# Substitutions in a minibinder against the KH-like domain of Der

The target is the KH-like domain of the GTPase Der from Legionella pneumophila.

Target sequence: QSFSTPKLTRLLQDISAKHTPPCINGRRIKLRYAHLGGHNPPVIVIHGNQLDALPESYKRYLNNEFIKHLGLVGTPLKIEFKGGQ

Starting binder: GPINTPGFSSEEMSALLRRFLRPIARLKRRGRREEAKARAAARLGLPLETIRDEFEDFEEAERRRRQ

All structures and binding outcomes here come from computation, and none has been measured.

## 1. Mutant S10A

Q: In the binder's first helix, S10 rests against target K82. Does S to A at position 10 give stronger predicted binding than the starting design?

A: Yes, stronger binding is predicted, and this mutant becomes the current lead. A10 still touches target K82, and binder M13 gains contact with target H47. Alanine favors helices and has no hydroxyl to bury, which may help this helix settle against the target.

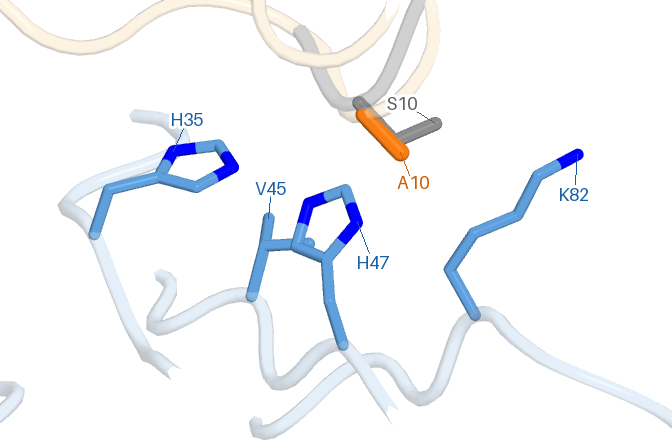
S to A at position 10, with the old side chain in gray, the new one in orange, and target H35, V45, H47 and K82 in blue. Here and below, any dashes link polar atoms that lie close in one sampled model; the description keeps to bonds found in a majority of the models.

## 2. Mutant D57Q

Q: D57, in the binder's third helix, forms a salt bridge with target R32. Is D to Q at position 57 likely to harm binding?

A: Yes, it is predicted to be harmful. Glutamine touches R32 without pairing with its charge, which probably explains the decline. Binder M13 also loses target H47, and binder T50 loses its hydrogen bond to the R32 backbone.

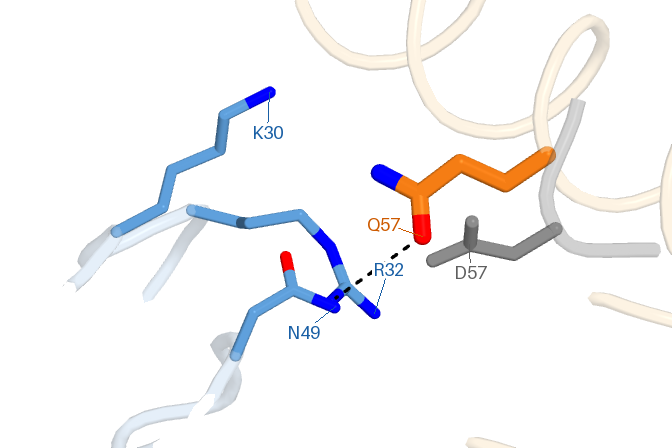
D to Q at position 57, with target K30, R32 and N49.

## 3. Mutant A10L

Q: Binder A10 sits against target K82. How does A to L at position 10 look for binding?

A: Very poor; predicted binding deteriorates sharply. No reliable bound arrangement emerges, suggesting that leucine is too large for a space that accepts serine or alanine.

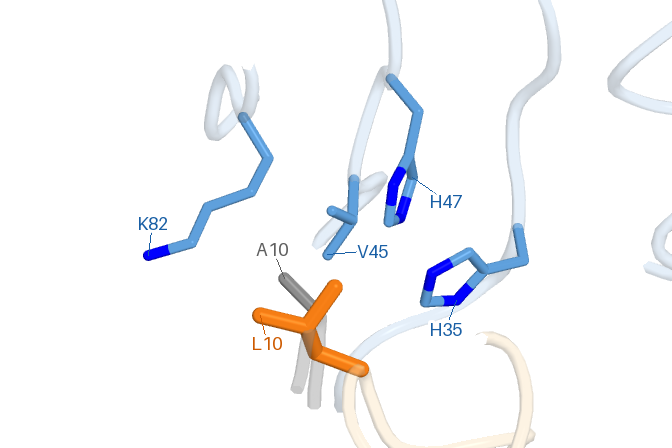
A to L at position 10, with target H35, V45, H47 and K82.

## 4. Mutant D57A

Q: Binder D57 pairs with target R32 in the current lead. Does binding survive D to A at position 57 intact?

A: No, it weakens in the model. Alanine makes no lasting target contact, and binder M13 loses target H47. Both neutral replacements fall short, so the negative charge is probably what matters.

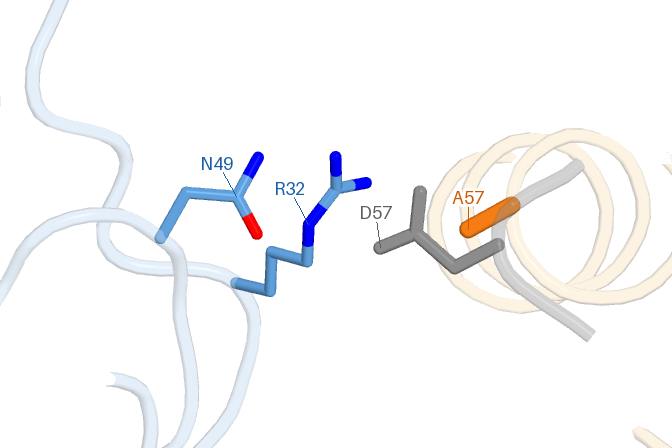
D to A at position 57, with target R32 and N49.

## 5. Mutant F8N

Q: The backbone of binder loop residue F8 hydrogen-bonds to that of target L36. Does F to N at position 8 bring stronger binding than the current lead's?

A: No; predicted binding is about the same, and F8 stays. The hydrogen bond persists, although binder M13 loses target H47. A contact made through the backbone plausibly depends little on the aromatic ring.

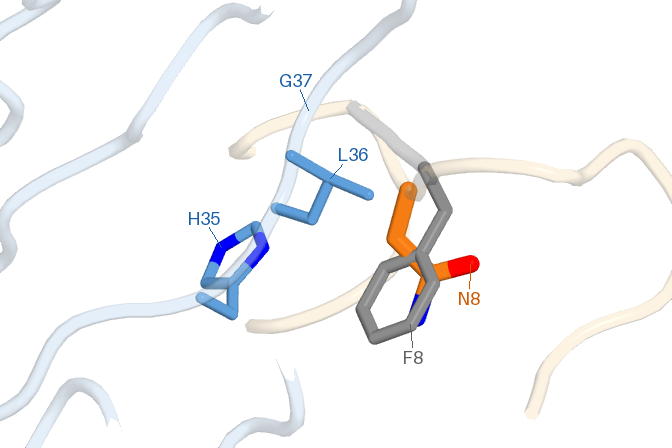
F to N at position 8, with target H35, L36 and G37.

## 6. Mutant G45D

Q: G45, in the loop after the binder's second helix, grazes target T5 and P6. Is G to D at position 45 likely to harm binding?

A: Yes, the predicted harm is large. D45 leans on target P6, and binder T50 gains a hydrogen bond to target Q13. These gains do not explain the loss; perhaps the loop needs glycine's flexibility, or the charge is poorly accommodated.

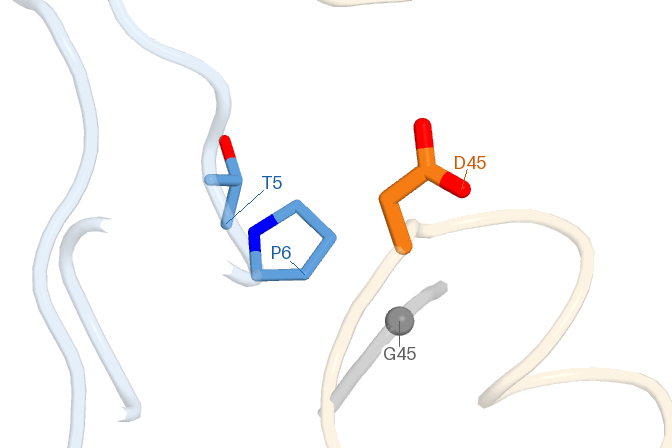
G to D at position 45, with target T5 and P6.

## 7. Mutant L44G

Q: L44, in the binder's second helix, only brushes target T5. How does L to G at position 44 look for binding?

A: Very poor; modelled binding falls steeply, leaving no dependable complex. So light a contact hardly accounts for this. Glycine may instead destabilize the helix or remove packing within the binder.

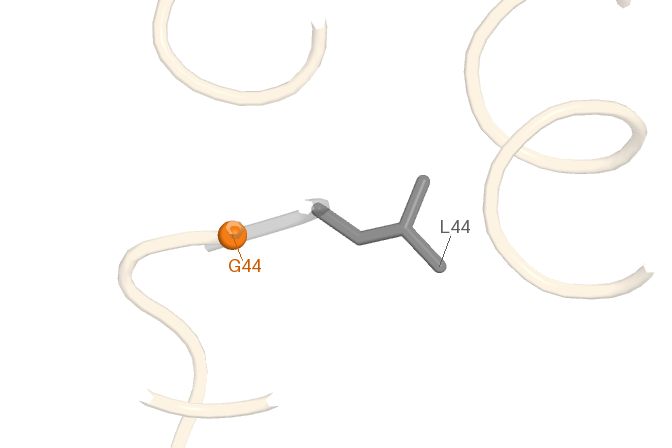
L to G at position 44, with no target residue close enough to be drawn.

## 8. Mutant D53Y

Q: D53, in the binder's third helix, forms a salt bridge with target K30 and meets target R32 through packing and a backbone hydrogen bond. Does binding survive D to Y at position 53 intact?

A: No, it is predicted to weaken. Tyrosine lies against target K30 and R32 and hydrogen-bonds to target N49, but the salt bridge goes, as does binder T50's bond to the R32 backbone. The ring may crowd this patch.

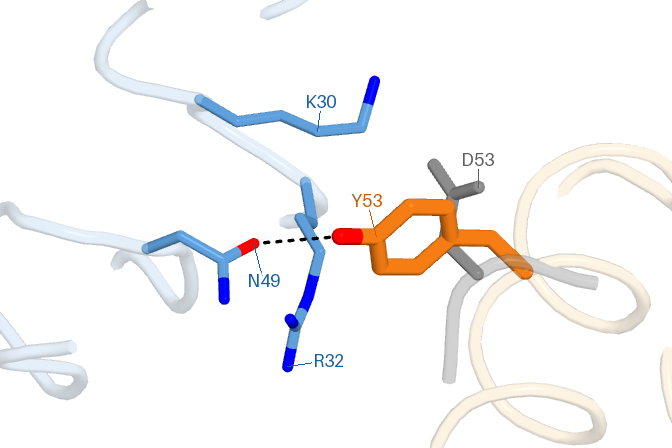
D to Y at position 53, with target K30, R32 and N49.

## 9. Mutant D53A

Q: Binder D53 still engages target K30 and R32. Does D to A at position 53 bring stronger binding than the current lead's?

A: Yes, computed binding strengthens, and A53 joins A10 in the current lead. Alanine simply rests on R32, so the K30 salt bridge appears dispensable. A small, helix-favoring residue seems to fit best, which points to bulk as tyrosine's problem.

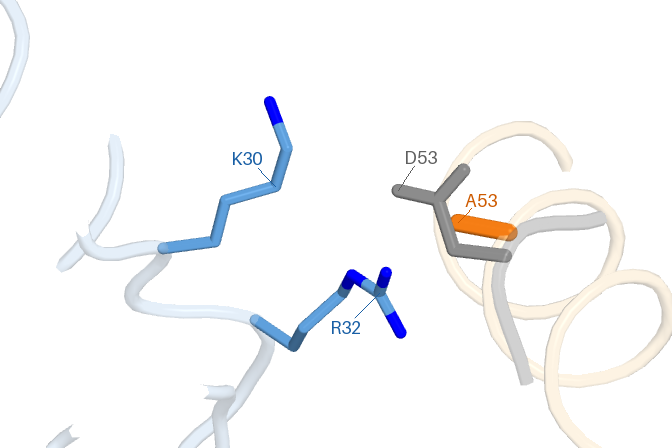
D to A at position 53, with target K30 and R32.

## 10. Mutant M13N

Q: M13, in the binder's first helix, lies across target strand residues Y33, H35 and H47. Is M to N at position 13 likely to harm binding?

A: Yes, severe harm is predicted, and the binder cannot be placed with confidence. Short, polar asparagine probably cannot cover these rings as flexible, nonpolar methionine does.

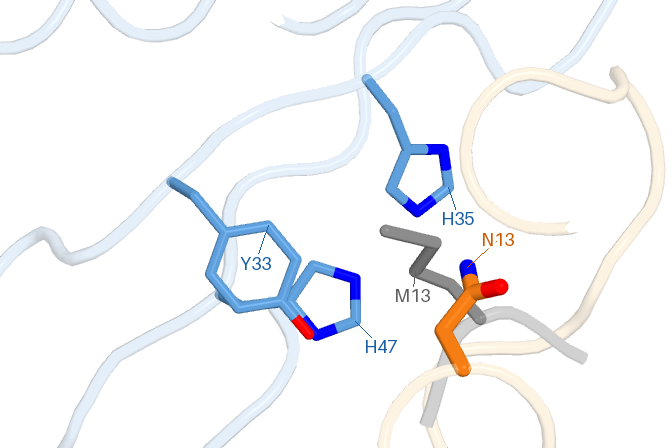
M to N at position 13, with target Y33, H35 and H47.

## 11. Mutant R30P

Q: R30, in the binder's second helix, has no consistent contact with the target. How does R to P at position 30 look for binding?

A: Unremarkable, with predicted binding essentially unchanged, so R30 stays. Proline also stays off the target. It often disrupts helices, but any distortion here apparently spares the interface.

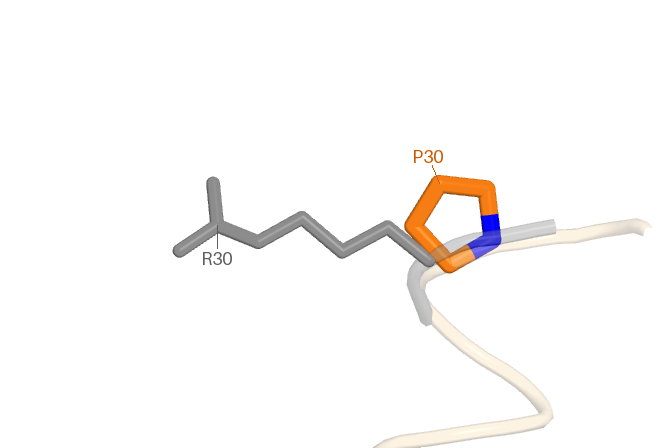
R to P at position 30, with no target residue close enough to be drawn.

## 12. Mutant T50L

Q: T50, in the binder's third helix, hydrogen-bonds to the backbone of target R32 and touches target Y33. Does binding survive T to L at position 50 intact?

A: No, it weakens greatly in the prediction, and no trustworthy pose remains. Leucine both removes the hydroxyl and adds bulk, and either could be responsible.

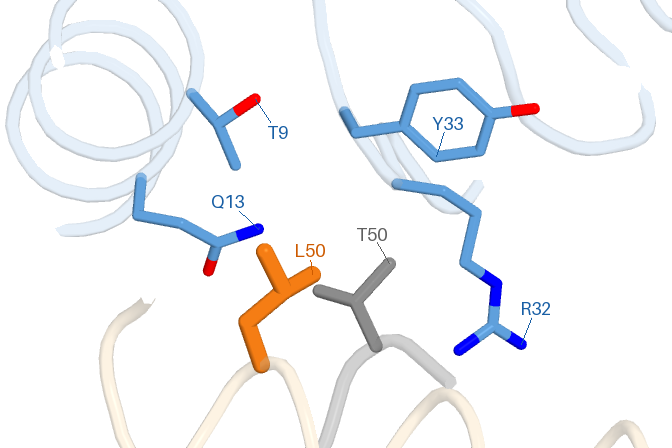
T to L at position 50, with target T9, Q13, R32 and Y33.

## 13. Mutant E54D

Q: E54, in the binder's third helix, forms a salt bridge with target R32 and lies against target Y33. Does E to D at position 54 bring stronger binding than the current lead's?

A: No, predicted binding is far weaker, with no convincing complex. Aspartate keeps the charge but is one methylene shorter, so reach seems important here.

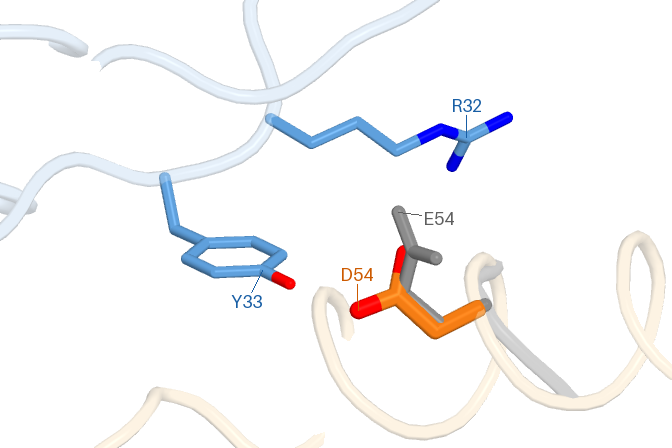
E to D at position 54, with target R32 and Y33.

## 14. Mutant P6D

Q: Binder loop residue P6 touches H39 in a target loop. Is P to D at position 6 likely to harm binding?

A: No, a large benefit is predicted, and D6 enters the current lead. Aspartate hydrogen-bonds to target H39, and binder T5 gains a hydrogen bond to target T5, while binder F8 loses its backbone bond to target L36. Both the polar partner for histidine and the release of proline's constraint may help the loop reseat.

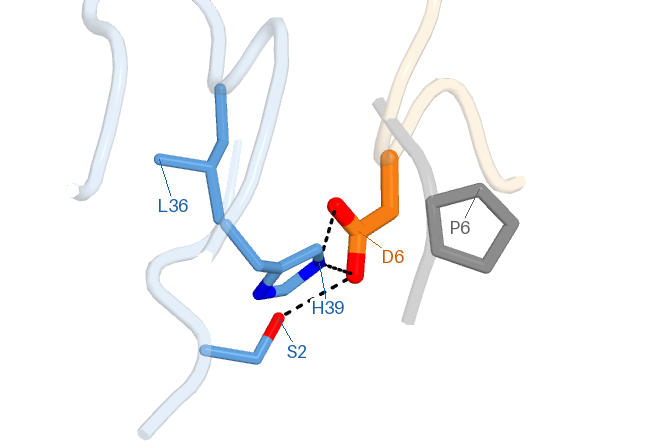
P to D at position 6, with the old binder laid onto the new pose, beside target S2, L36 and H39.

## 15. Mutant A10V

Q: Binder A10 remains against target K82. How does A to V at position 10 look for binding?

A: Very poor; computed binding deteriorates markedly. Valine still touches K82, so the contacts alone do not explain it. Together with the leucine result, this suggests little spare room, and valine also suits helices less well.

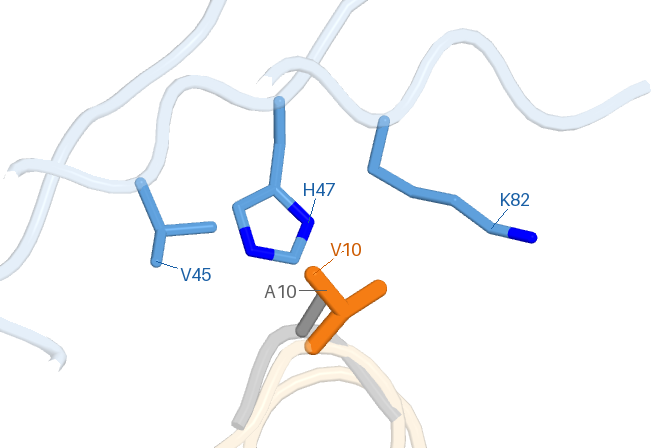
A to V at position 10, with target V45, H47 and K82.

## 16. Mutant R64Q

Q: R64, late in the binder's third helix, makes no lasting target contact. Does binding survive R to Q at position 64 intact?

A: Yes, predicted binding holds about level, and the current lead keeps R64. Glutamine finds no steady partner either, so this charge probably contributes little.

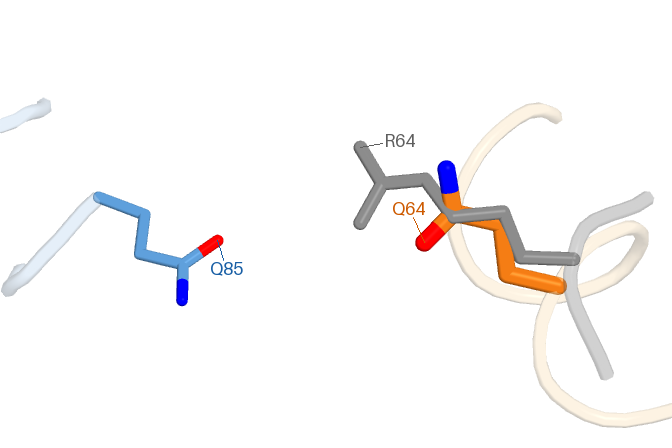
R to Q at position 64, with target Q85.

## 17. Mutant K37M

Q: K37, in the binder's second helix, has no regular partner on the target. Does K to M at position 37 bring stronger binding than the current lead's?

A: No; modelled binding roughly matches it, and K37 stays. Methionine likewise stays clear of the target, so its nonpolar surface presumably adds nothing to the interface.

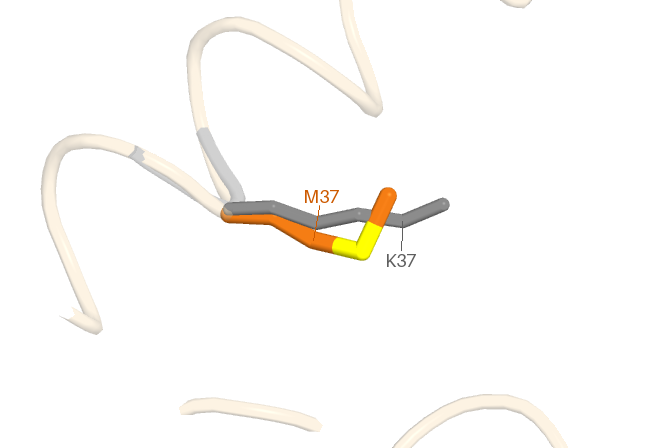
K to M at position 37, with no target residue close enough to be drawn.

## 18. Mutant G7I

Q: Binder loop residue G7 shares a backbone hydrogen bond with target L36. Is G to I at position 7 likely to harm binding?

A: Yes, harm is predicted. The backbone bond remains, but binder D6 loses its hydrogen bond to target H39. Branched isoleucine may restrict the loop shape that positions D6.

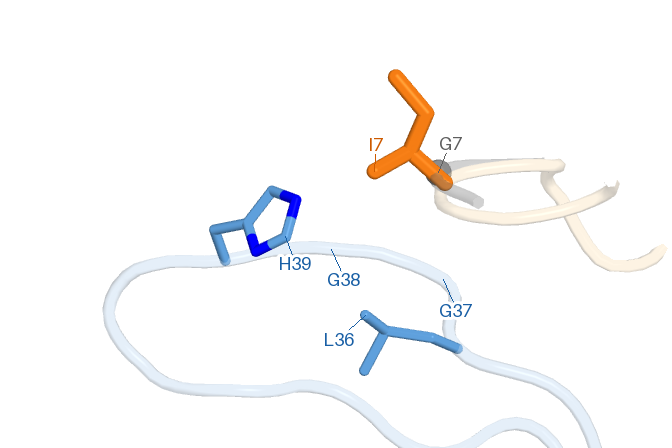
G to I at position 7, with target L36, G37, G38 and H39.

## 19. Mutant L46F

Q: L46, in the loop before the binder's third helix, nestles against target Y33. How does L to F at position 46 look for binding?

A: Very poor; predicted binding drops a long way. Phenylalanine touches target T5 and Y33, but binder M13 loses target Y33 and H47, and binder T50 also loses Y33. The larger ring may wedge these neighbors away.

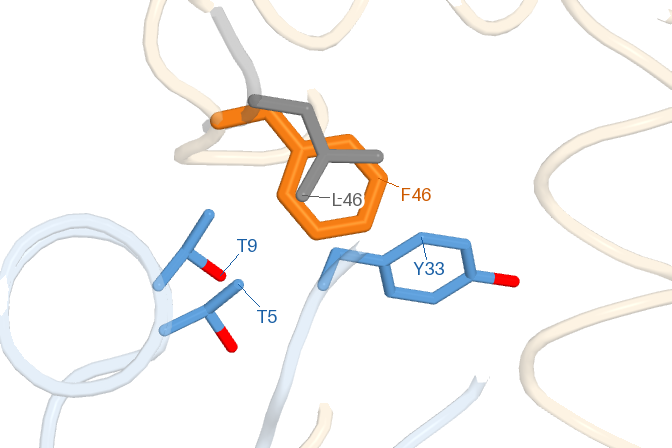
L to F at position 46, with target T5, T9 and Y33.

## What this target wants from a binder

The best design of the series carries P to D at position 6, S to A at position 10 and D to A at position 53. It is predicted to bind far better than the start, with a confidently modelled interface.

Final binder: GPINTDGFSAEEMSALLRRFLRPIARLKRRGRREEAKARAAARLGLPLETIRAEFEDFEEAERRRRQ

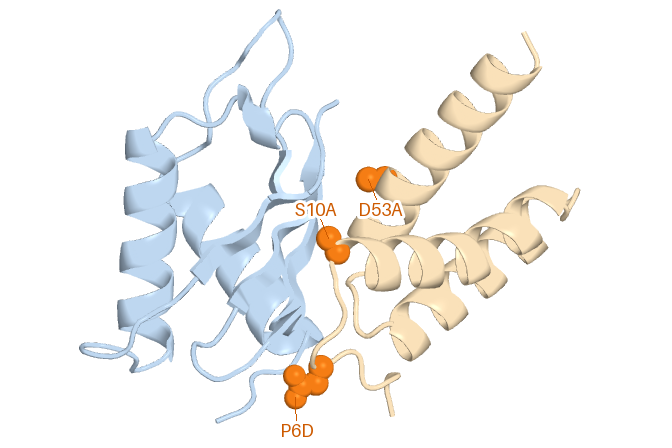
The final complex, with the target in pale blue, the binder in pale orange and the side chains that differ from the start as orange spheres.

The predictions favor closely fitted cover for target Y33, supplied by binder M13, L17, L46 and T50, with M13 extending to target H35 and H47. Position 13 appears to need a long nonpolar side chain, while leucine is preferred to phenylalanine at 46 and threonine to leucine at 50. Nearby, binder P47 rests on target T9, though neither it nor L17 is varied.

Around target R32, the predictions favor acidic residues at binder positions 54 and 57, with glutamate's full reach at 54, and a small alanine at 53. Alanine is also preferred at position 10, against target K82. In the binder's opening loop, they favor aspartate at 6 to hydrogen-bond with target H39 and glycine at 7 alongside target L36.

The modelled results argue against bulk at binder positions 7, 10, 46, 50 and 53, against shortening 13 or 54, and against neutralizing 57. They also favor keeping binder L44 and G45, which may shape the binder despite their faint target contacts. The substitutions tried at binder positions 8, 30, 37 and 64 make little predicted difference.